A lysine on one helix of the target, an mRNA interferase from the Parcubacteria group, places a positive charge in a binding site that also offers valines and aromatic rings. The binder facing it is an antibody Fv. All structures and outcomes here are computed, so verdicts on binding describe predicted interface quality and have never been tested by experiment.

Target sequence: MPHIESYPKKGDIAWCTLNPIKGHEQSGLRPCVVISGSIFNQKTGTAVVCPITSKDKKDFYFRIVVETLTVKGFIMADQIRTVDWKERVIRIDGSVSVSALQKVYGTLSVLFDTV

Starting design: VH: QVQLQESGPGLVAPSQSLSITCTVSGFSLTFYGVNWVRQPPGKGLEWLGMINYSGKTYYNSALKSRLSISKDNSKSQVFLKMNSLHTDDTARYYCAREDPLLMEYWGQGTTVTVSS VL: DIVLTQSPASLSASVGETVTITCRASGNIGLMLAWYQQKQGKSPQLLVYYAKMLEDGVPSRFSGSGSGTQYSLKINSLQPDDFGSYYCQHLEPPKTFGGGTKLEIK

Predicted starting complex, target first:
């Protein structure tokens, strides 16, 4: 089923259907932040995303708070996924602030620099 | 509009305890923590401790035995308590929002003088 | 706890000059460092986080650099509004501050 009519843009909040992982998590509709560039998303049919959760219990430092009209929680910058956006993205539900996106990129730069 | 405001006693005698309240608005303590920082007159900044969104606390190692940080999410308040005051504890006390690892928003600070 | 050593402790410079302030950590902190500006009588303001990321609204003439144990804040083309005190801070608890650098107009 087609879900969105055009490619997701960098910073979009995309509601994605995610596959179950080996019995640990159940699949479901989950909000994610699109972190890959719009041209990449258009040309490849894929997008790199970070999931958003309202139930983080790890108390890790690498979380970015998101509070929009419809989505509240933490961007899990250390849980990057690539998704086929034509198959997986049901809708776009606004975007994160430029500041929040910069914090995601800053977190990723620390993660990649230290590993 | 994110705001933090410190409220403290102003003047306190040595050997007594200090209590300061940080009242926050424009954000929820269920998603953000709060740091405590002090600055003695004419000196630099000293991080005292923090409480994160989940209620976990961290303290400056040198002051840990005298400090206690707690909060009330429903009242949007964070509390700093420091026991066994010395004149060296005279400082301006700030609270600042903890957006994990970042302290973007600070209160104006409140001056506490420890004197006989 | 990580100890941060800032240098110089004070610095005089003229408007239009370029200055560099350094911060040395007692152990590898992996880019977990912030820089703050504090003007007299005011609360500190975040300038740079994760060693290199410029806070929103901060002019691009400010830049951070470094890795491991050695970090720097560079200010190009000093403006009158840039004079004040500068502090580095370790971003992981305990979130210790450096001793500060006072930047004065010459």
């Amino acid at each position: 089923m087609p879900h969105i009519e055009s490619y997701p843009k960098k910073g979009d909040i995309a509601w994605c259907t995610l596959n179950p992982i080996k019995g640990h998590e159940q699949s479901g509709l989950r909000p994610c932040v699109v972190i890959s560039g719009s041209i990449f998303n258009q040309k490849t049919g894929t997008a790199v995303v970070c999931p958003i959760t309202s139930k983080d219990k790890k108390d890790f430092y690498f979380r970015i708070v998101v509070e929009t009209l419809t989505v509240k929680g933490f961007i899990m910058a250390d849980q990057i996924r690539t998704v086929d956006w034509k198959e997986r993205v049901i809708r776009i539900d606004g975007s994160v602030s430029v500041s929040a996106l910069q914090k995601v990129y800053g977190t990723l730069s620390v993660l990649f620099d230290t590993v | 509009q994110v705001q933090l405001q410190e409220s403290g006693p102003g003047l306190v005698a040595p050997s007594q305890s200090l209590s300061i309240t940080c009242t926050v608005s424009g954000f929820s303590l269920t998603f953000y923590g709060v740091n405590w920082v002090r600055q003695p007159p004419g000196k630099g900044l000293e991080w005292l401790g923090m409480i994160n969104y989940s209620g976990k606390t961290y303290y400056n190692s040198a002051l840990k035995s005298r400090l206690s940080i707690s909060k009330d999410n429903s009242k949007s308040q964070v509390f700093l308590k420091m026991n066994s005051l010395h004149t060296d504890d005279t400082a301006r006390y700030y609270c600042a929002r903890e957006d994990p690892l970042l302290m973007e928003y600070w209160g104006q600070g409140t001056t506490v003088t420890v004197s006989s | 706890d990580i100890v941060l050593t800032q240098s110089p402790a004070s610095l005089s410079a003229s408007v239009g000059e370029t200055v560099t302030i350094t911060c040395r950590a007692s152990g590898n902190i992996g880019l977990m460092l912030a820089w703050y500006q504090q003007k007299q009588g005011k609360s500190p303001q975040l300038l740079v986080y994760y060693a290199k990321m410029l806070e929103d609204g901060v002019p691009s003439r400010f830049s951070g650099s470094g890795s491991g144990t050695q970090y720097s804040l560079k200010i190009n083309s000093l403006q009158p509004d840039d004079f004040g005190s500068y502090y580095c801070q370790h971003l992981e608890p305990p979130k210790t501050f450096g001793g500060g650098t006072k930047l004065e107009i010459k």

HC and LC mark the antibody's heavy and light chains, and residues without a prefix belong to the target. Numbering runs sequentially along each chain and follows no antibody scheme.

At the start, that lysine, K103, forms salt bridges with HC D99 and HC E104, with the positive HC R97 close by. HC F31 lies against V65, K72 and F74, HC L101 against Y61 and F62, and LC Y50 against G106 and V110. Each design mutates the baseline, meaning the best design so far, and is compared with it.

## Design 1: HC 32 and 100

The mutations are HC Y32L and HC P100E, and the predicted verdict is strongly destabilizing for binding. In the baseline, HC Y32 in CDR-H1 rests on V65, while HC P100 in CDR-H3 grazes Y61 and R63. The variant cannot be placed reliably on the target, so there are no new contacts to read. Losing a ring or introducing a poorly accommodated charge could each be responsible.

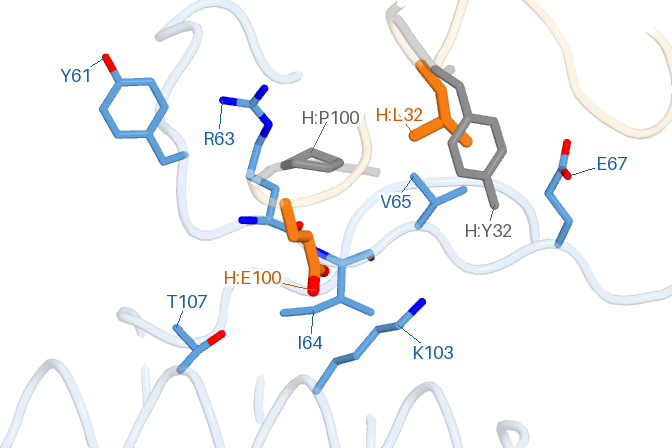
HC P100E and HC Y32L are laid onto the earlier pose near Y61, R63 and V65, with old side chains gray, new ones orange and target residues blue. In every panel, a dashed line is a polar contact in that particular model; the text follows the consensus of the predictions, so the two can differ.

## Design 2: HC 54 and 100

The HC S54Y, HC P100G variant is predicted to be a stronger binder than the baseline. In CDR-H2, a serine with no lasting contact becomes a tyrosine long enough to reach K57. The glycine only brushes F60 and R63, but HC M50, HC N52 and HC Y53 all gain contact with F60, while HC Y53 leaves R63. Added aromatic surface and a more flexible CDR-H3 may both contribute. Both mutations are carried forward.

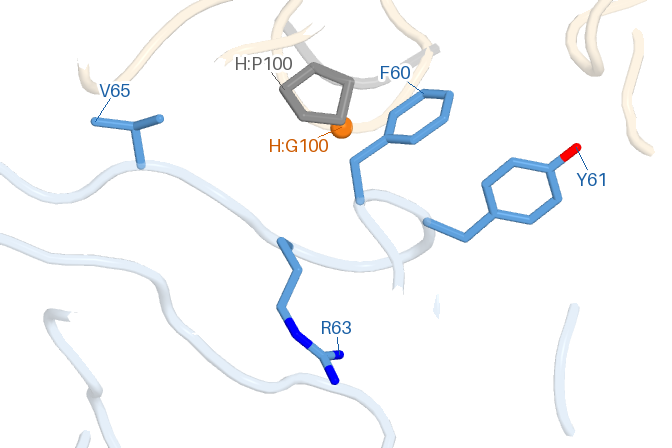
HC P100G is shown with target F60, Y61, R63 and V65.

## Design 3: HC 99 and 100, LC 55

In the modelled complex, the variant with HC D99E, HC G100S and LC E55A binds more favorably than the baseline. Glutamate is one methylene longer than aspartate. At HC 99 it keeps the K103 salt bridge and also reaches V65, lying against it and hydrogen bonding to its backbone. HC S100 lightly touches Y61 through I64 and T107, and LC 55 has no steady contact in either form.

Elsewhere, LC Y50 gains F62, while HC M50 and HC N52 release F60. The glutamate's reach is an appealing explanation, though its effect is not isolated. All three mutations join the baseline.

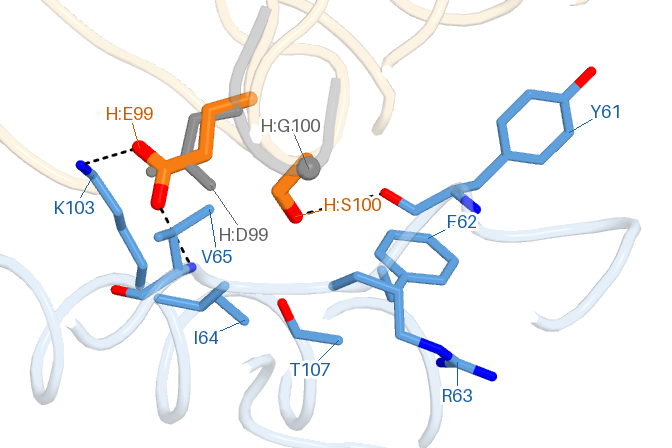
HC D99E and HC G100S are shown with target F62, V65, K103 and T107.

## Design 4: HC 58 and 100, LC 32

Predicted affinity with HC Y58F, HC S100P and LC M32L is compromised. Without its hydroxyl, HC 58 loses a faint contact with Y61. Proline at HC 100 skims only Y61 and R63. In CDR-L1, leucine holds V110 but loses the methionine's contact with F62, and LC Y50 also leaves that ring. Poorer coverage of F62 may explain the decline, and the baseline stays.

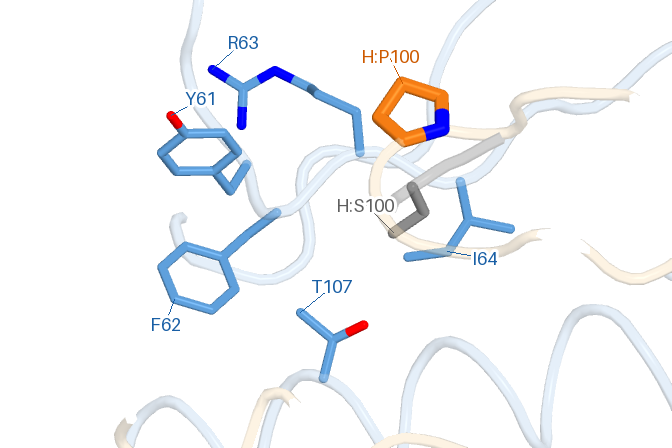
HC S100P is shown with target Y61, F62, R63, I64 and T107.

## Design 5: HC 54 and 100, LC 32

For HC Y54D, HC S100P and LC M32L, the computed verdict is strongly destabilizing. In the current baseline, HC Y54 lies against D56 and K58 and hydrogen bonds to the K58 backbone. Aspartate gives up these contacts and sets a negative charge beside D56. The proline now meets F60, while LC 32 and LC Y50 again lose F62. Design 4 shares two of these mutations and suffers less, which suggests that the aspartate adds a cost of its own.

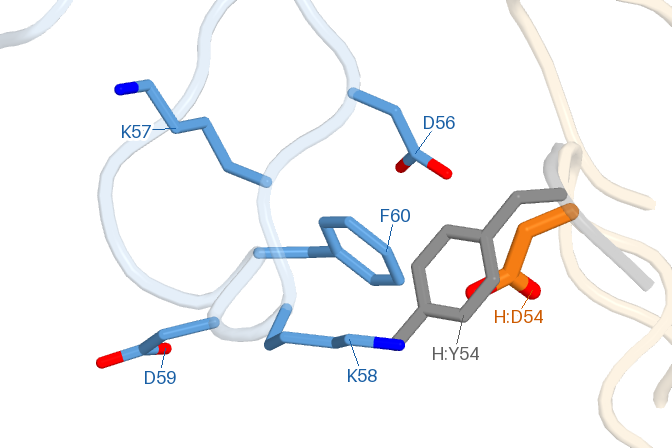
HC Y54D is shown with the target stretch from D56 to F60.

## Design 6: HC 100 and LC 32

The variant with only HC S100P and LC M32L is a weaker predicted binder than the baseline. Proline settles against R63 and leucine keeps V110, but F62 once more loses both LC partners. This pair is thus sufficient for a decline without HC Y58F. The comparison also isolates HC Y54D as the source of the deeper fall in design 5, probably through lost packing and charge repulsion.

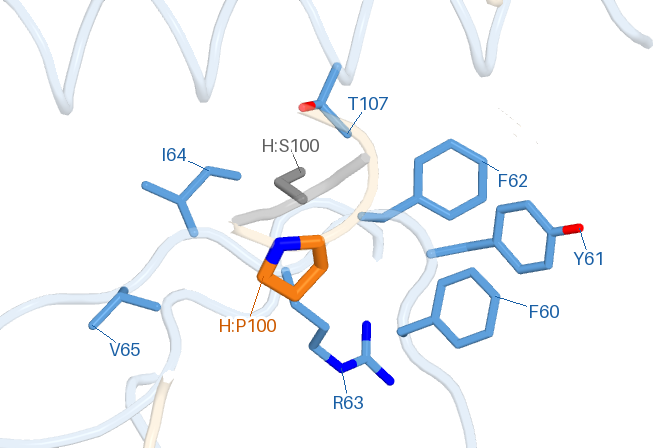
HC S100P is shown with target F60 through V65 and T107.

## Design 7: HC 53 and LC 49

Modelled with the target, the HC Y53H, LC Y49N variant binds less favorably than the baseline. Histidine preserves the hydrogen bond to D56 and the contact with F74, and adds R63. At the framework position LC 49, tyrosine lies against K103, which the shorter asparagine hardly reaches. LC Y50 also loses T107, and LC M53 loses Q102 and G106. These losses point toward a loosened hold on the helix, although the histidine cannot be cleared.

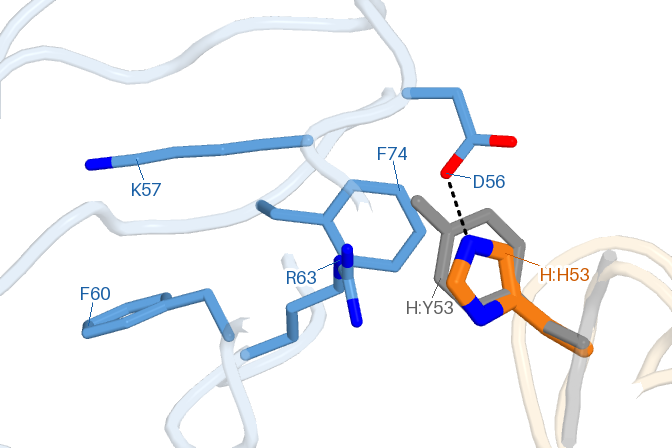
HC Y53H is shown with target D56, R63 and F74.

## Design 8: HC 56, LC 49 and 50

With HC K56R, LC Y49L and LC Y50R, expected affinity is severely compromised. HC R56 turns a marginal contact with D59 into a salt bridge, and LC L49 still meets K103. In CDR-L2, LC R50 keeps F62, G106 and V110 but loses T107. LC L31 parts from D113, and LC D56 from S99. A charged group plausibly suits this largely nonpolar patch less than a tyrosine ring does. Notice that gaining a salt bridge does not guarantee a better design.

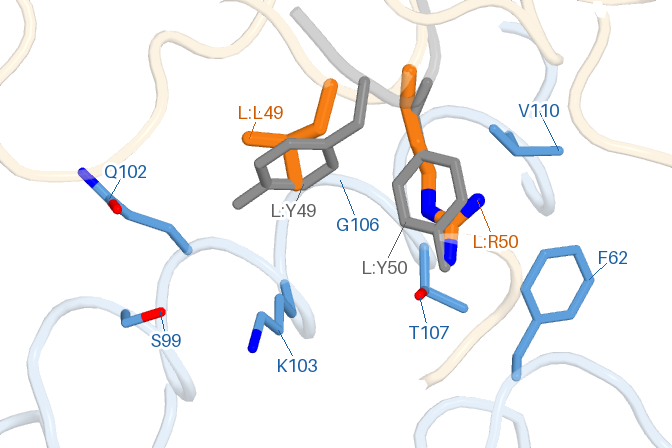
LC Y50R and LC Y49L are shown with target F62, K103, G106, T107 and V110.

## Design 9: HC 102, LC 32 and 92

The mutations HC L102I, LC M32L and LC E92K are together predicted to stabilize binding. Isoleucine touches K103 as leucine did. In CDR-L3, lysine lies against Y61, which glutamate scarcely reached, perhaps because its longer hydrocarbon stem suits an aromatic ring.

This time LC L32 retains both F62 and V110. Its earlier losses of F62 all came alongside HC S100P, suggesting that they depended on the proline. All three mutations are carried forward.

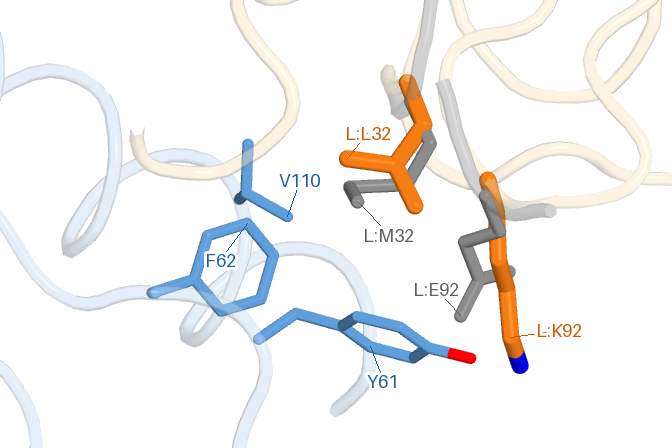
LC M32L and LC E92K are shown with target Y61, F62 and V110.

## Design 10: HC 53 and 100, LC 32

The HC Y53D, HC S100R, LC L32N variant is computed to be a far weaker binder than the baseline. Aspartate trades the tyrosine's contacts with D56 and F74 for a salt bridge to R63. HC S100 rests on F62 in this baseline, whereas arginine extends as far as the like-charged K103. Asparagine loses V110 and nearly loses F62, and HC E99 detaches from V65. Repulsion and lost nonpolar contact probably both matter.

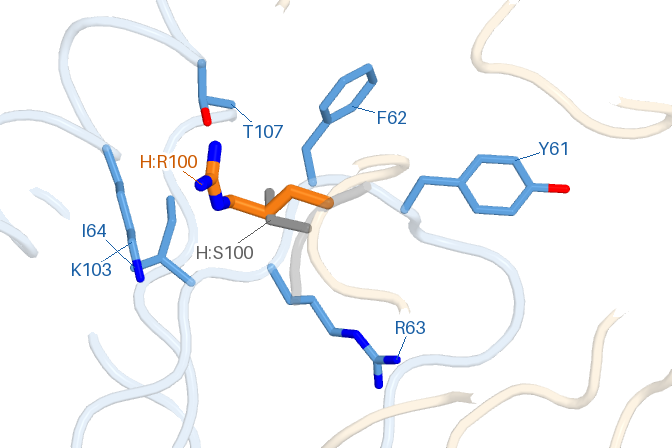
HC S100R is shown with target F62, R63, I64 and K103.

## Design 11: HC 100 and 101, LC 56

In the computed complex, the variant with HC S100K, HC L101V and LC D56T binds much less favorably than the baseline. Beforehand, HC S100 touches F62, HC L101 covers Y61 and F62, and LC D56 hydrogen bonds to S99. No trustworthy pose emerges afterward, so contacts cannot identify the cause. A long positive side chain at HC 100 is, however, a feature shared with design 10.

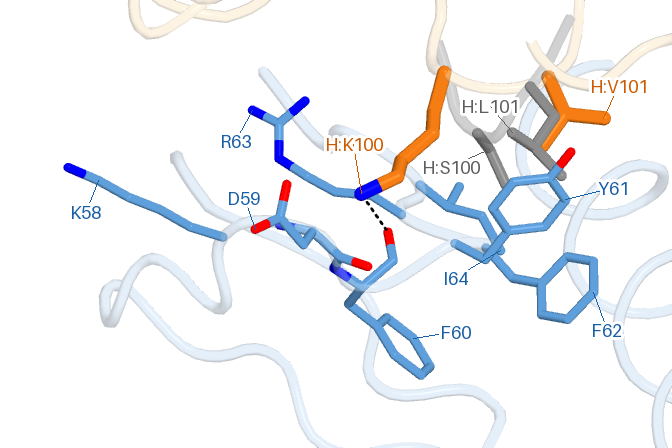
HC S100K and HC L101V are shown with target K58 through I64.

## Design 12: HC 31 and 32, LC 54

Predicted affinity for HC F31K, HC Y32K and LC L54Y is sharply reduced. Both lysines still touch V65, and HC K31 gains a salt bridge to E67 and a backbone hydrogen bond to R63. However, the phenylalanine's contacts with G73 and F74 disappear, and HC Y53 also leaves F74. LC 54 only grazes Q102 in either form. The new polar bonds seem a poor substitute for aromatic cover over these strands.

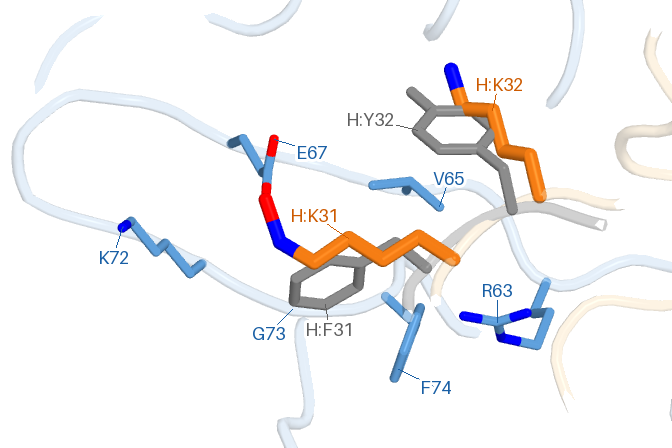
HC F31K and HC Y32K are shown with target R63, V65, E67 and F74.

## Design 13: HC 32 and 102, LC 50

For HC Y32M, HC I102R and LC Y50M, the modelled effect on binding is strongly destabilizing. Both methionines keep the partners of the tyrosines they replace. Arginine still lies against K103, as isoleucine did, but brings a like charge with it. HC F31 and HC E99 lose V65, even as CDR-H2 gains hydrogen bonds. Repulsion at K103 is a reasonable suspect, though the two missing rings may also count.

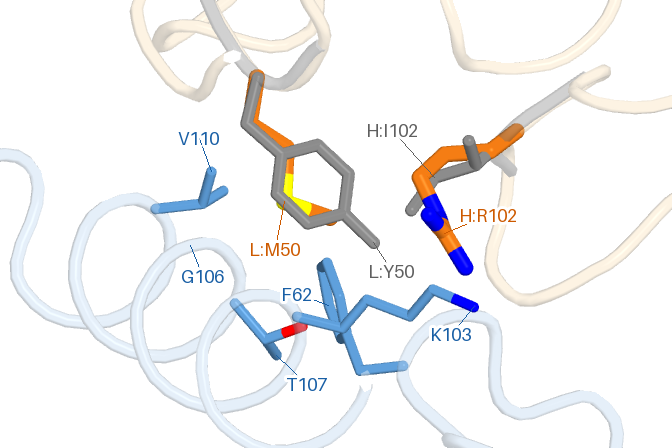
LC Y50M and HC I102R are shown with target F62, K103, T107 and V110.

## Design 14: LC 49 and 54

The LC Y49Q, LC L54N variant is expected to be a weaker binder than the baseline. Glutamine only skims Q102 and K103, where tyrosine lay against the lysine. LC N54 gains a backbone hydrogen bond to Q102, but LC D56 loses its bond to S99. As in design 7, a smaller polar residue at LC 49 accompanies a decline, consistent with a useful role for packing on K103.

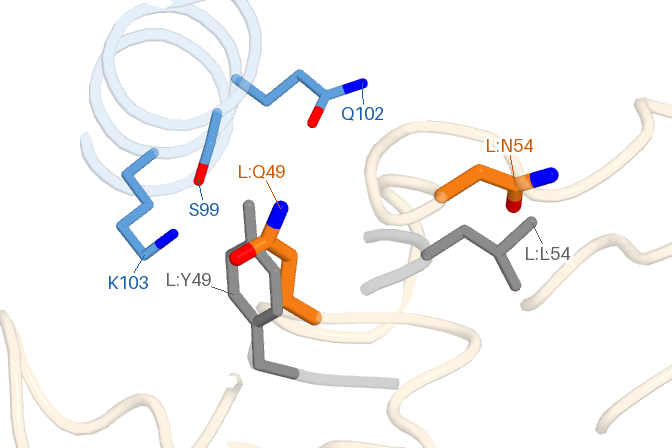
LC Y49Q and LC L54N are shown with target S99, Q102 and K103.

## Design 15: HC 99 and 100, LC 55

When modelled on the target, the variant with HC E99D, HC S100N and LC A55E binds less favorably than the baseline. Aspartate keeps the K103 salt bridge but no longer reaches V65, and LC 55 remains out of contact. Asparagine does more than serine, hydrogen bonding to T107 and the backbone of F62 and R63, yet LC Y50 loses F62. The result supports the value of glutamate's length without isolating it.

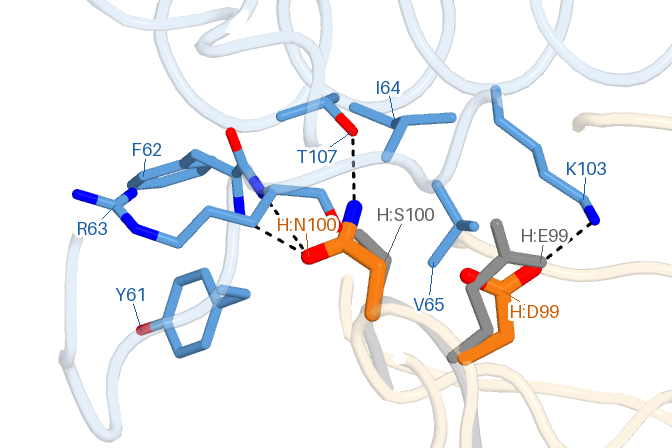
HC S100N and HC E99D are shown with target F62, R63, V65, K103 and T107.

## What the target asks of a binder

Design 9 is the overall best, with a confidently predicted interface that ranks far above the starting one. It carries HC S54Y, HC D99E, HC P100S, HC L102I, LC M32L, LC E55A and LC E92K.

Final design: VH: QVQLQESGPGLVAPSQSLSITCTVSGFSLTFYGVNWVRQPPGKGLEWLGMINYYGKTYYNSALKSRLSISKDNSKSQVFLKMNSLHTDDTARYYCAREESLIMEYWGQGTTVTVSS VL: DIVLTQSPASLSASVGETVTITCRASGNIGLLLAWYQQKQGKSPQLLVYYAKMLADGVPSRFSGSGSGTQYSLKINSLQPDDFGSYYCQHLKPPKTFGGGTKLEIK

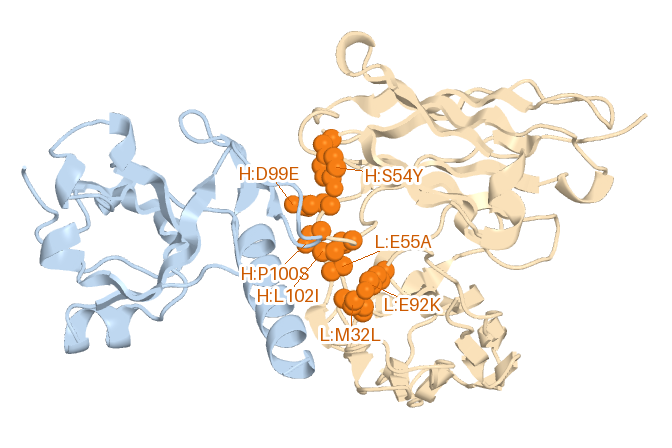
The whole final complex is shown with the target pale blue, the binder pale orange and side chains that differ from the start as orange spheres.

Around K103, the predictions favor acids for its charge and nonpolar surface for its stem. HC E99 and HC E104 supply the salt bridges, with HC E99 also reaching the V65 backbone, while HC I102 and LC Y49 supply packing. HC 100 appears best kept small, as serine.

Elsewhere they favor broad aromatic and aliphatic contact. HC L101, LC L32 and LC Y50 surround F62, with the latter two extending to V110, and LC K92 and LC P93 meet Y61. HC F31, HC Y32 and HC Y53 together cover V65 and F74, and HC Y54 reaches K58.

The predictions disfavor aspartate at HC 54, beside D56, which is the best isolated lesson. The other warnings rest on combined mutations: avoid proline or charged residues at HC 100, added positive charge near K103, small polar residues at LC 32 or LC 49, and trading interface rings for charged side chains, even when a new salt bridge results.